# Edits to a minibinder against a bacterial DUF2914 domain-containing protein

The starting design is a 76-residue minibinder that lays its first strand alongside a strand of its target, a bacterial DUF2914 domain-containing protein, and rests its first helix on the adjoining surface.

Target sequence: MIILTGEQMFTIIGSMAIEIDEPIKVGAVFSRGEVRPVWFSWKGRQVKIKETAFTWKSREGRAVILHFSVTDGQGLYEVCYNKESLGWRITKSEEQ

Starting binder sequence: WYVAMNVDDYNVIVEPDDDADEDDPDGYRFRIERGGNVLVDYRPLRLELSDDPDDVDPWFDAGMEALEEVIAELAQ

Structure prediction before any mutation:
């Protein structure tokens, strides 16, 4: 009988996931104080966002960072927006 | 509302010009910032929207074109 922990199951499922911290090109819609990324370009590849699955906020000093878990229907990505610098970065990629 | 693109060190903003006629293809404006400083303060931008109100691609295409044109001007 083989029992897997939650961490071991995540490692098996997410074997293609990588942690990143790189600047990216992003197009987004800004409305009524909300931000919705629509596409990004990373390593010369443009990814059109099909769905934002999850969002959250964090802080780095006084800067508010908006985090977006997004999919193009093929892969899952995490991107973030720094409301102070107005820059975007990719923080995680999991491709099939 | 508006759209914005972050391309390298540039931030390109495209929005409607509130003073323009509804049917005027020059009824939009753009602004470009670089490293947090205004590089181009609002200028008119020609933009023709598609029939699909949810299609934002024309906004980004026009913004990218405007950015490329400004960069070319600076390179002269």
């Amino acid at each position: 009988m083989i029992i897997l922990t939650g961490e071991q199951m995540f490692t098996i499922i997410g074997s293609m996931a990588i942690e990143i911290d790189e600047p990216i090109k992003v197009g987004a819609v800004f409305s009524r104080g909300e931000v919705r990324p629509v596409w990004f370009s990373w390593k010369g590849r443009q990814v059109k966002i099909k769905e934002t699955a999850f969002t959250w906020k964090s802080r780095e000093g006084r800067a508010v960072i908006l985090h977006f878990s997004v999919t193009d229907g093929q892969g899952l990505y995490e991107v973030c927006y720094n409301k102070e610098s107005l820059g975007w970065r990719i923080t995680k990629s999991e491709e099939q | 509302w508006y759209v914005a693109m972050n391309v390298d060190d540039y931030n390109v903003i495209v929005e409607p010009d509130d003073d323009a006629d509804e049917d005027d293809p020059d009824g939009y404006r753009f602004r470009i910032e670089r490293g947090g400083n205004v590089l181009v303060d609002y200028r008119p931008l020609r933009l023709e929207l598609s029939d699909d109100p949810d299609d934002v691609d024309p906004w980004f295409d026009a913004g990218m074109e405007a950015l490329e044109e400004v960069i070319a001007e600076l390179a002269q």

Binder Y2, A4 and N6 form backbone hydrogen bonds with target F30, A28 and V26, respectively. Y2 and A4 also lie against target F30, and N6 against target W88. The alternating binder residues reach other partners: W1 meets target V29 and S31, V3 target V29, M5 target W39, and V7 target K25. From the binder helix, V56 touches target V29 and V38, D57 forms a salt bridge with target K48, and F60 covers target G27, A28, V38 and W39.

All structures and binding outcomes here are computed predictions, not measurements. Each variant is compared with the parent, the best design so far, and edits always refer to the binder.

## 1. A4T+V7L

It would seem that A4T+V7L leaves predicted affinity for the target much lower. In the parent, A4 pairs with target A28 and touches F30, while V7 lies against target K25. The variant cannot be placed reliably, so its contacts are unknown. Both edits add bulk along the pairing strand, but their effects cannot be separated.

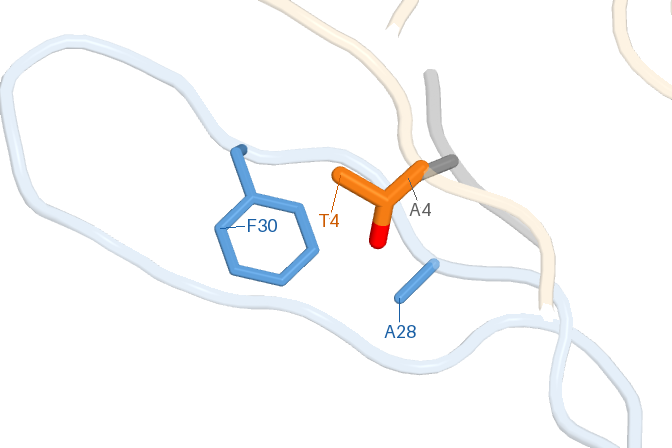
A4T beside target A28 and F30, with the old side chain in gray, the new one in orange and target residues in blue. Here and below, any dashes link polar atoms that lie close in one sampled model; the text counts only contacts that most of the models share.

## 2. A4P+V7L

Predicted affinity after A4P+V7L is greatly reduced, and no dependable binding geometry emerges. Proline lacks an amide hydrogen and fits poorly within a strand, so it plausibly disrupts pairing with target A28. However, V7L is shared with the previous variant and could contribute to both losses.

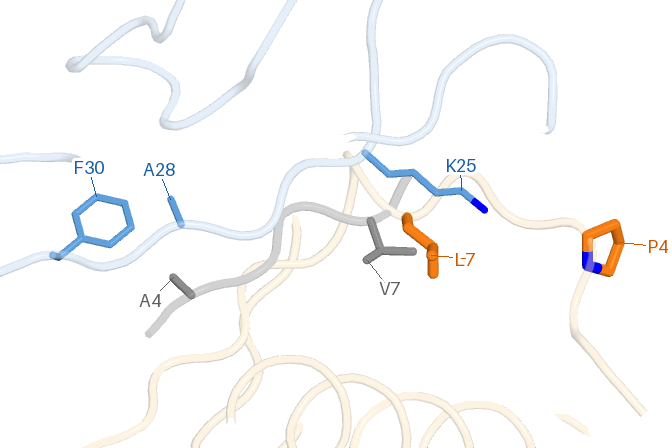
A4P+V7L laid onto the parent's pose, with target K25, A28 and F30.

## 3. M5Y

M5Y strongly destabilizes the modelled complex. The flexible, nonpolar M5 rests against target W39, whereas the tyrosine variant finds no convincing position on the target. This edit stands alone, and a reasonable inference is that a rigid ring with a polar tip fits poorly beside the target tryptophan.

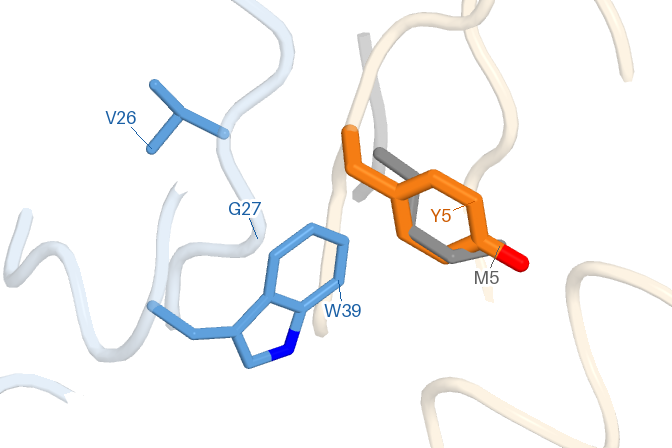
M5Y with target V26, G27 and W39.

## 4. N6D+F60Y

N6D+F60Y appears to leave computed affinity far lower, with the binding mode unresolved. N6D puts a negative charge where a neutral amide meets target W88. F60Y adds a hydroxyl to the ring covering the nonpolar patch around target V38 and W39. Burying either group without a polar partner could be costly.

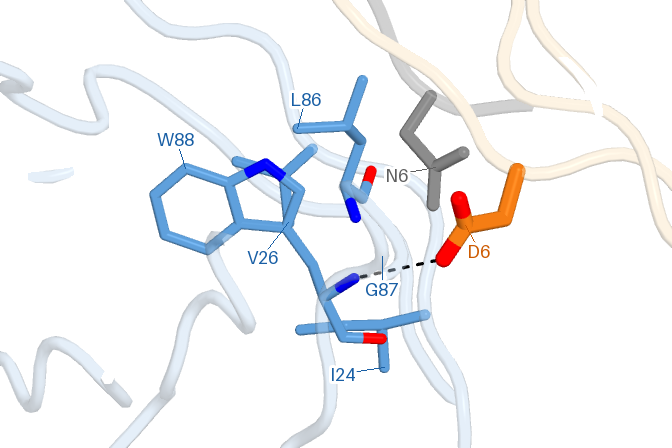
N6D with target I24, V26, L86, G87 and W88.

## 5. N6M+V7D

Expected affinity after N6M+V7D is reduced. The parent's contacts, N6 with target V26 and W88 and V7 with target K25, give way to an uncertain placement. Aspartate might seem a natural partner for lysine, but it favors strands less than valine and offers less nonpolar surface. The longer methionine may also contribute.

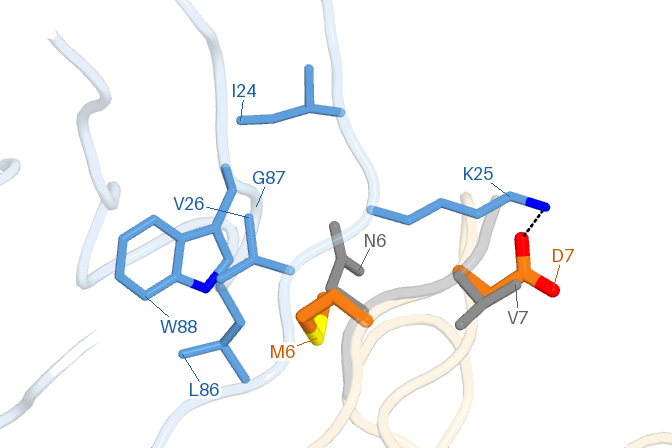
N6M+V7D with target residues including K25, V26 and W88.

## 6. F60V

F60V is predicted to destabilize the complex severely, leaving no well-defined arrangement of the chains. The parent's phenyl ring spans target G27, A28, V38 and W39. Glycine and alanine leave room for a large neighbor, and valine is probably too short to fill that space from the helix.

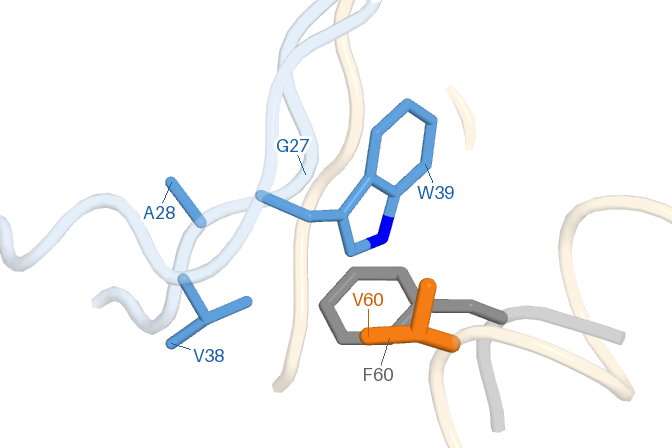
F60V with target G27, A28, V38 and W39.

## 7. D8E+F60L

It would seem that D8E+F60L leaves modelled affinity much lower, and the variant has no trustworthy placement. In the parent, loop residue D8 only grazes target K25, while F60 sits well within the interface. Given F60V, losing the flat ring is the likelier cause, although D8E is not tested separately.

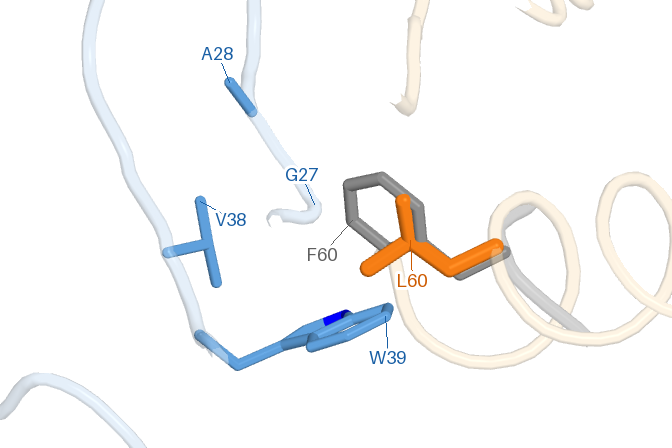
F60L with target G27, A28, V38 and W39.

## 8. V3S+V56L

Computed affinity after V3S+V56L is sharply reduced. Both parent valines touch target V29, and V56 also reaches target V38; the variant's contacts cannot be assigned. Serine gives up nonpolar surface and leucine needs more room, so either might spoil the fit against these target valines.

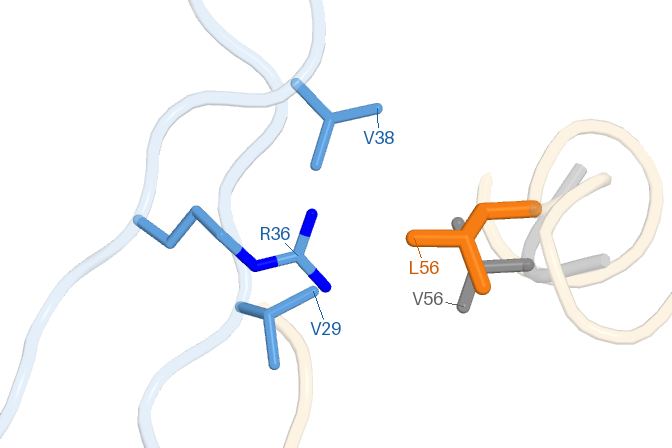
V56L with target V29, R36 and V38.

## 9. Y2A+V7A

Y2A+V7A greatly destabilizes the predicted complex, which no longer has a clear geometry. The edits trim away side chains that lie against target F30 and K25. Alanine can still make backbone hydrogen bonds, so the loss suggests that strand pairing needs side-chain support at one or both positions.

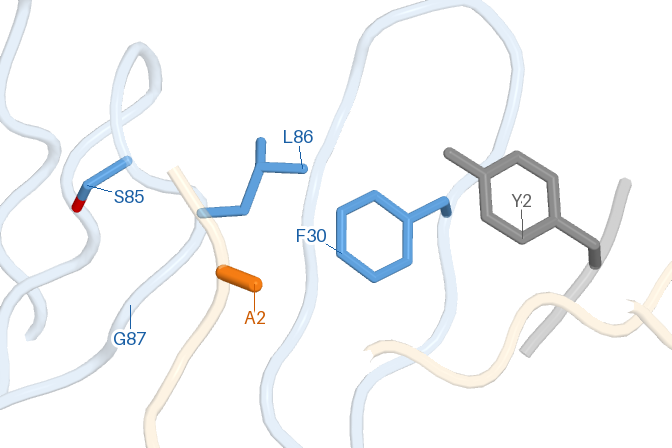
Y2A laid onto the parent's pose, with target F30, S85, L86 and G87.

## 10. M5I+S50T

M5I+S50T appears to leave predicted affinity higher. I5 keeps the contact that methionine makes with target W39, and loop position 50 has no persistent target contact before or after. Isoleucine is nonpolar and β-branched, so it may steady the strand while still fitting beside the tryptophan, though an indirect effect of S50T remains possible. Both edits are carried forward.

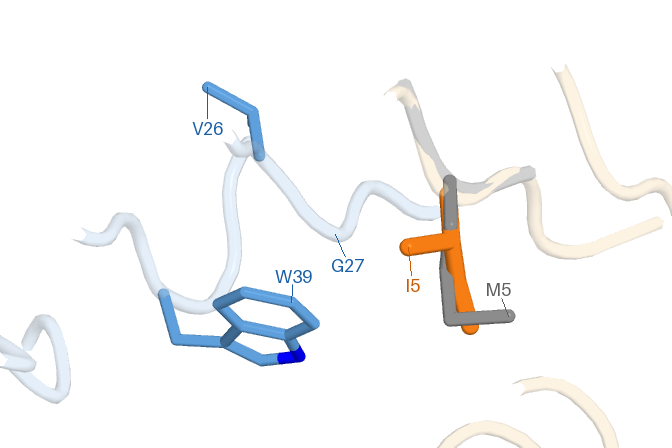
M5I with target V26, G27 and W39.

## 11. N6T+M64E

Modelled affinity after N6T+M64E is improved. T6 preserves the backbone hydrogen bond with target V26 and the contact with W88. Whereas M64 makes no lasting contact, E64 forms a salt bridge with target K25 and touches W39. The new charge pair and threonine's preference for strands could each help. Both edits join the parent.

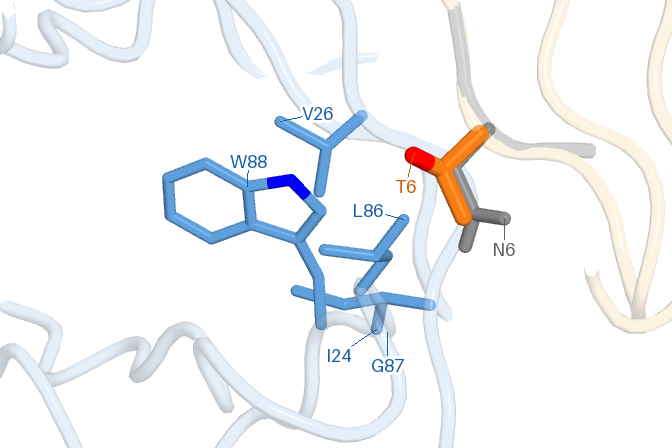
N6T with target I24, V26, L86, G87 and W88.

## 12. Y2L+E64D

Y2L+E64D strongly destabilizes the computed complex, and the binder's position becomes uncertain. Leucine removes the aromatic ring next to target F30. Aspartate keeps the negative charge but may be too short to reach target K25. Either change could be responsible.

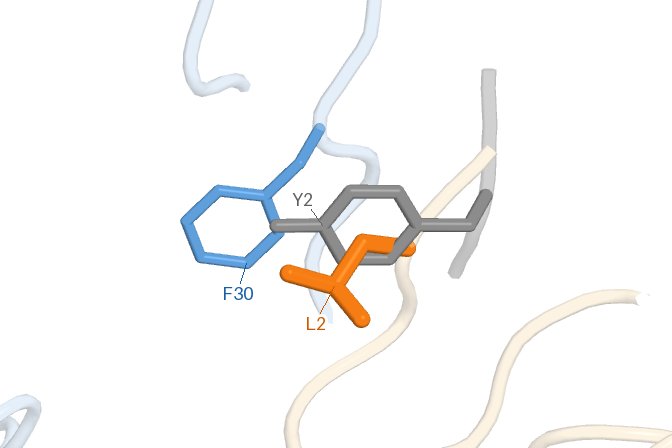
Y2L with target F30.

## 13. I5V+E64K

It would seem that I5V+E64K leaves expected affinity far lower, with no reliable bound structure. Valine offers target W39 less surface than isoleucine, and lysine replaces the salt-bridge partner of target K25 with a like charge. Looser contact and repulsion are both plausible explanations.

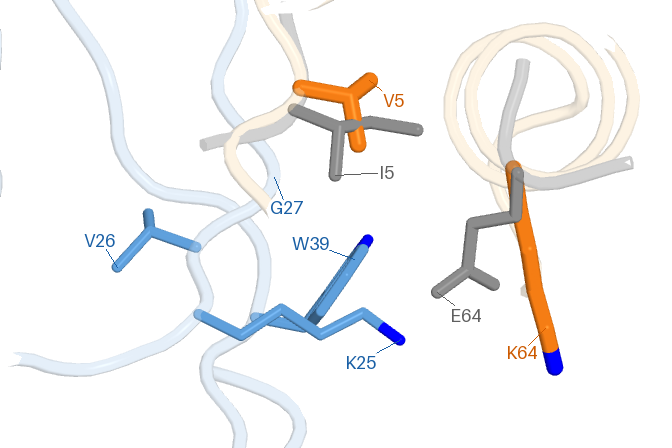
I5V+E64K laid onto the parent's pose, with target K25, V26, G27 and W39.

## 14. A4I

Predicted affinity after A4I is essentially unchanged. Like alanine, I4 pairs with the backbone of target A28 and touches F30. The site apparently tolerates a larger, branched side chain, which casts suspicion on V7L or threonine's polarity in variant 1. The parent keeps A4.

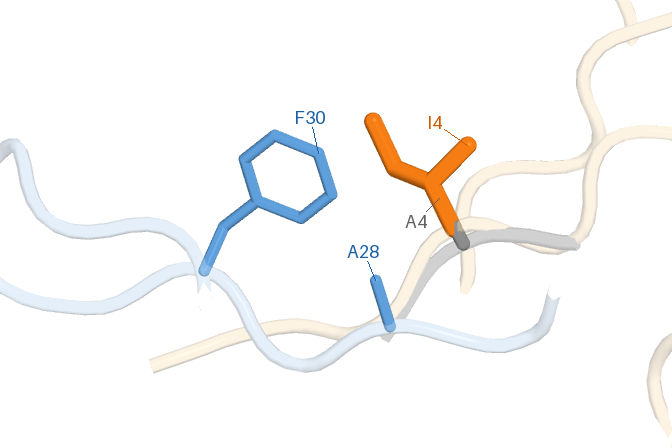
A4I with target A28 and F30.

## 15. W1M

W1M greatly stabilizes the modelled complex. In the current parent, W1 touches only target S31, whereas M1 reaches both V29 and S31. A slender, flexible side chain may settle here more easily than an indole. The starting tryptophan also touches both, however, so contacts alone do not explain the size of the gain. W1M is carried forward.

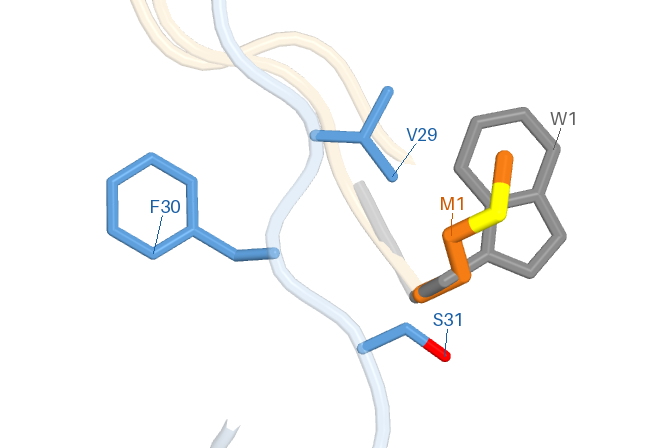
W1M with target V29, F30 and S31.

## 16. E65A

E65A appears to leave computed affinity about where it was. Neither residue at this helix position contacts the target consistently, suggesting that its charge matters little to the interface. The parent keeps E65.

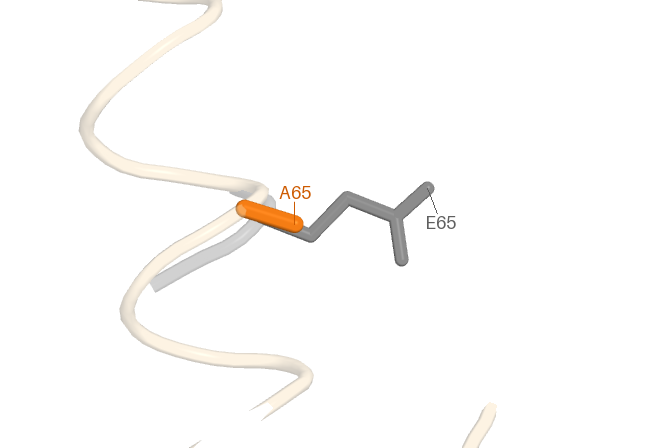
E65A, with no target residue near enough to be drawn.

## Final design and what the predictions favor

The best design is variant 15, which carries W1M+M5I+N6T+S50T+M64E. It is predicted to bind far better than the starting design, with a confidently modelled interface.

Final binder sequence: MYVAITVDDYNVIVEPDDDADEDDPDGYRFRIERGGNVLVDYRPLRLELTDDPDDVDPWFDAGEEALEEVIAELAQ

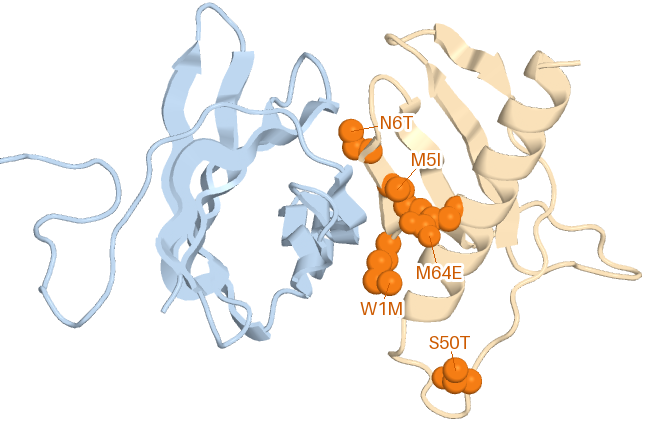
The final complex, with the target in pale blue, the binder in pale orange and side chains that differ from the start as orange spheres.

The predictions favor a binder strand whose positions 2, 4 and 6 pair with the backbone of target F30, A28 and V26. Along it, they prefer flexible methionine to tryptophan at position 1 and accept alanine or isoleucine at 4. The best design has aromatic Y2 against target F30, aliphatic I5 against target W39, small neutral T6 beside target W88, and valines at 3 and 7 against target V29 and K25. Support for these latter choices comes mostly from paired edits.

On the helix, the predictions favor phenylalanine at 60 over target G27, A28, V38 and W39. Acidic residues flank it: E64 pairs with target K25, and the unedited D57 with target K48.

The clearest things to avoid are tyrosine at binder position 5 and a side chain as small as valine at 60. With less certainty, the predictions also disfavor proline or aspartate within the pairing strand, losing the ring at 2, replacing the valines at 3, 7 or 56, and shortening or reversing the charged side chain at 64.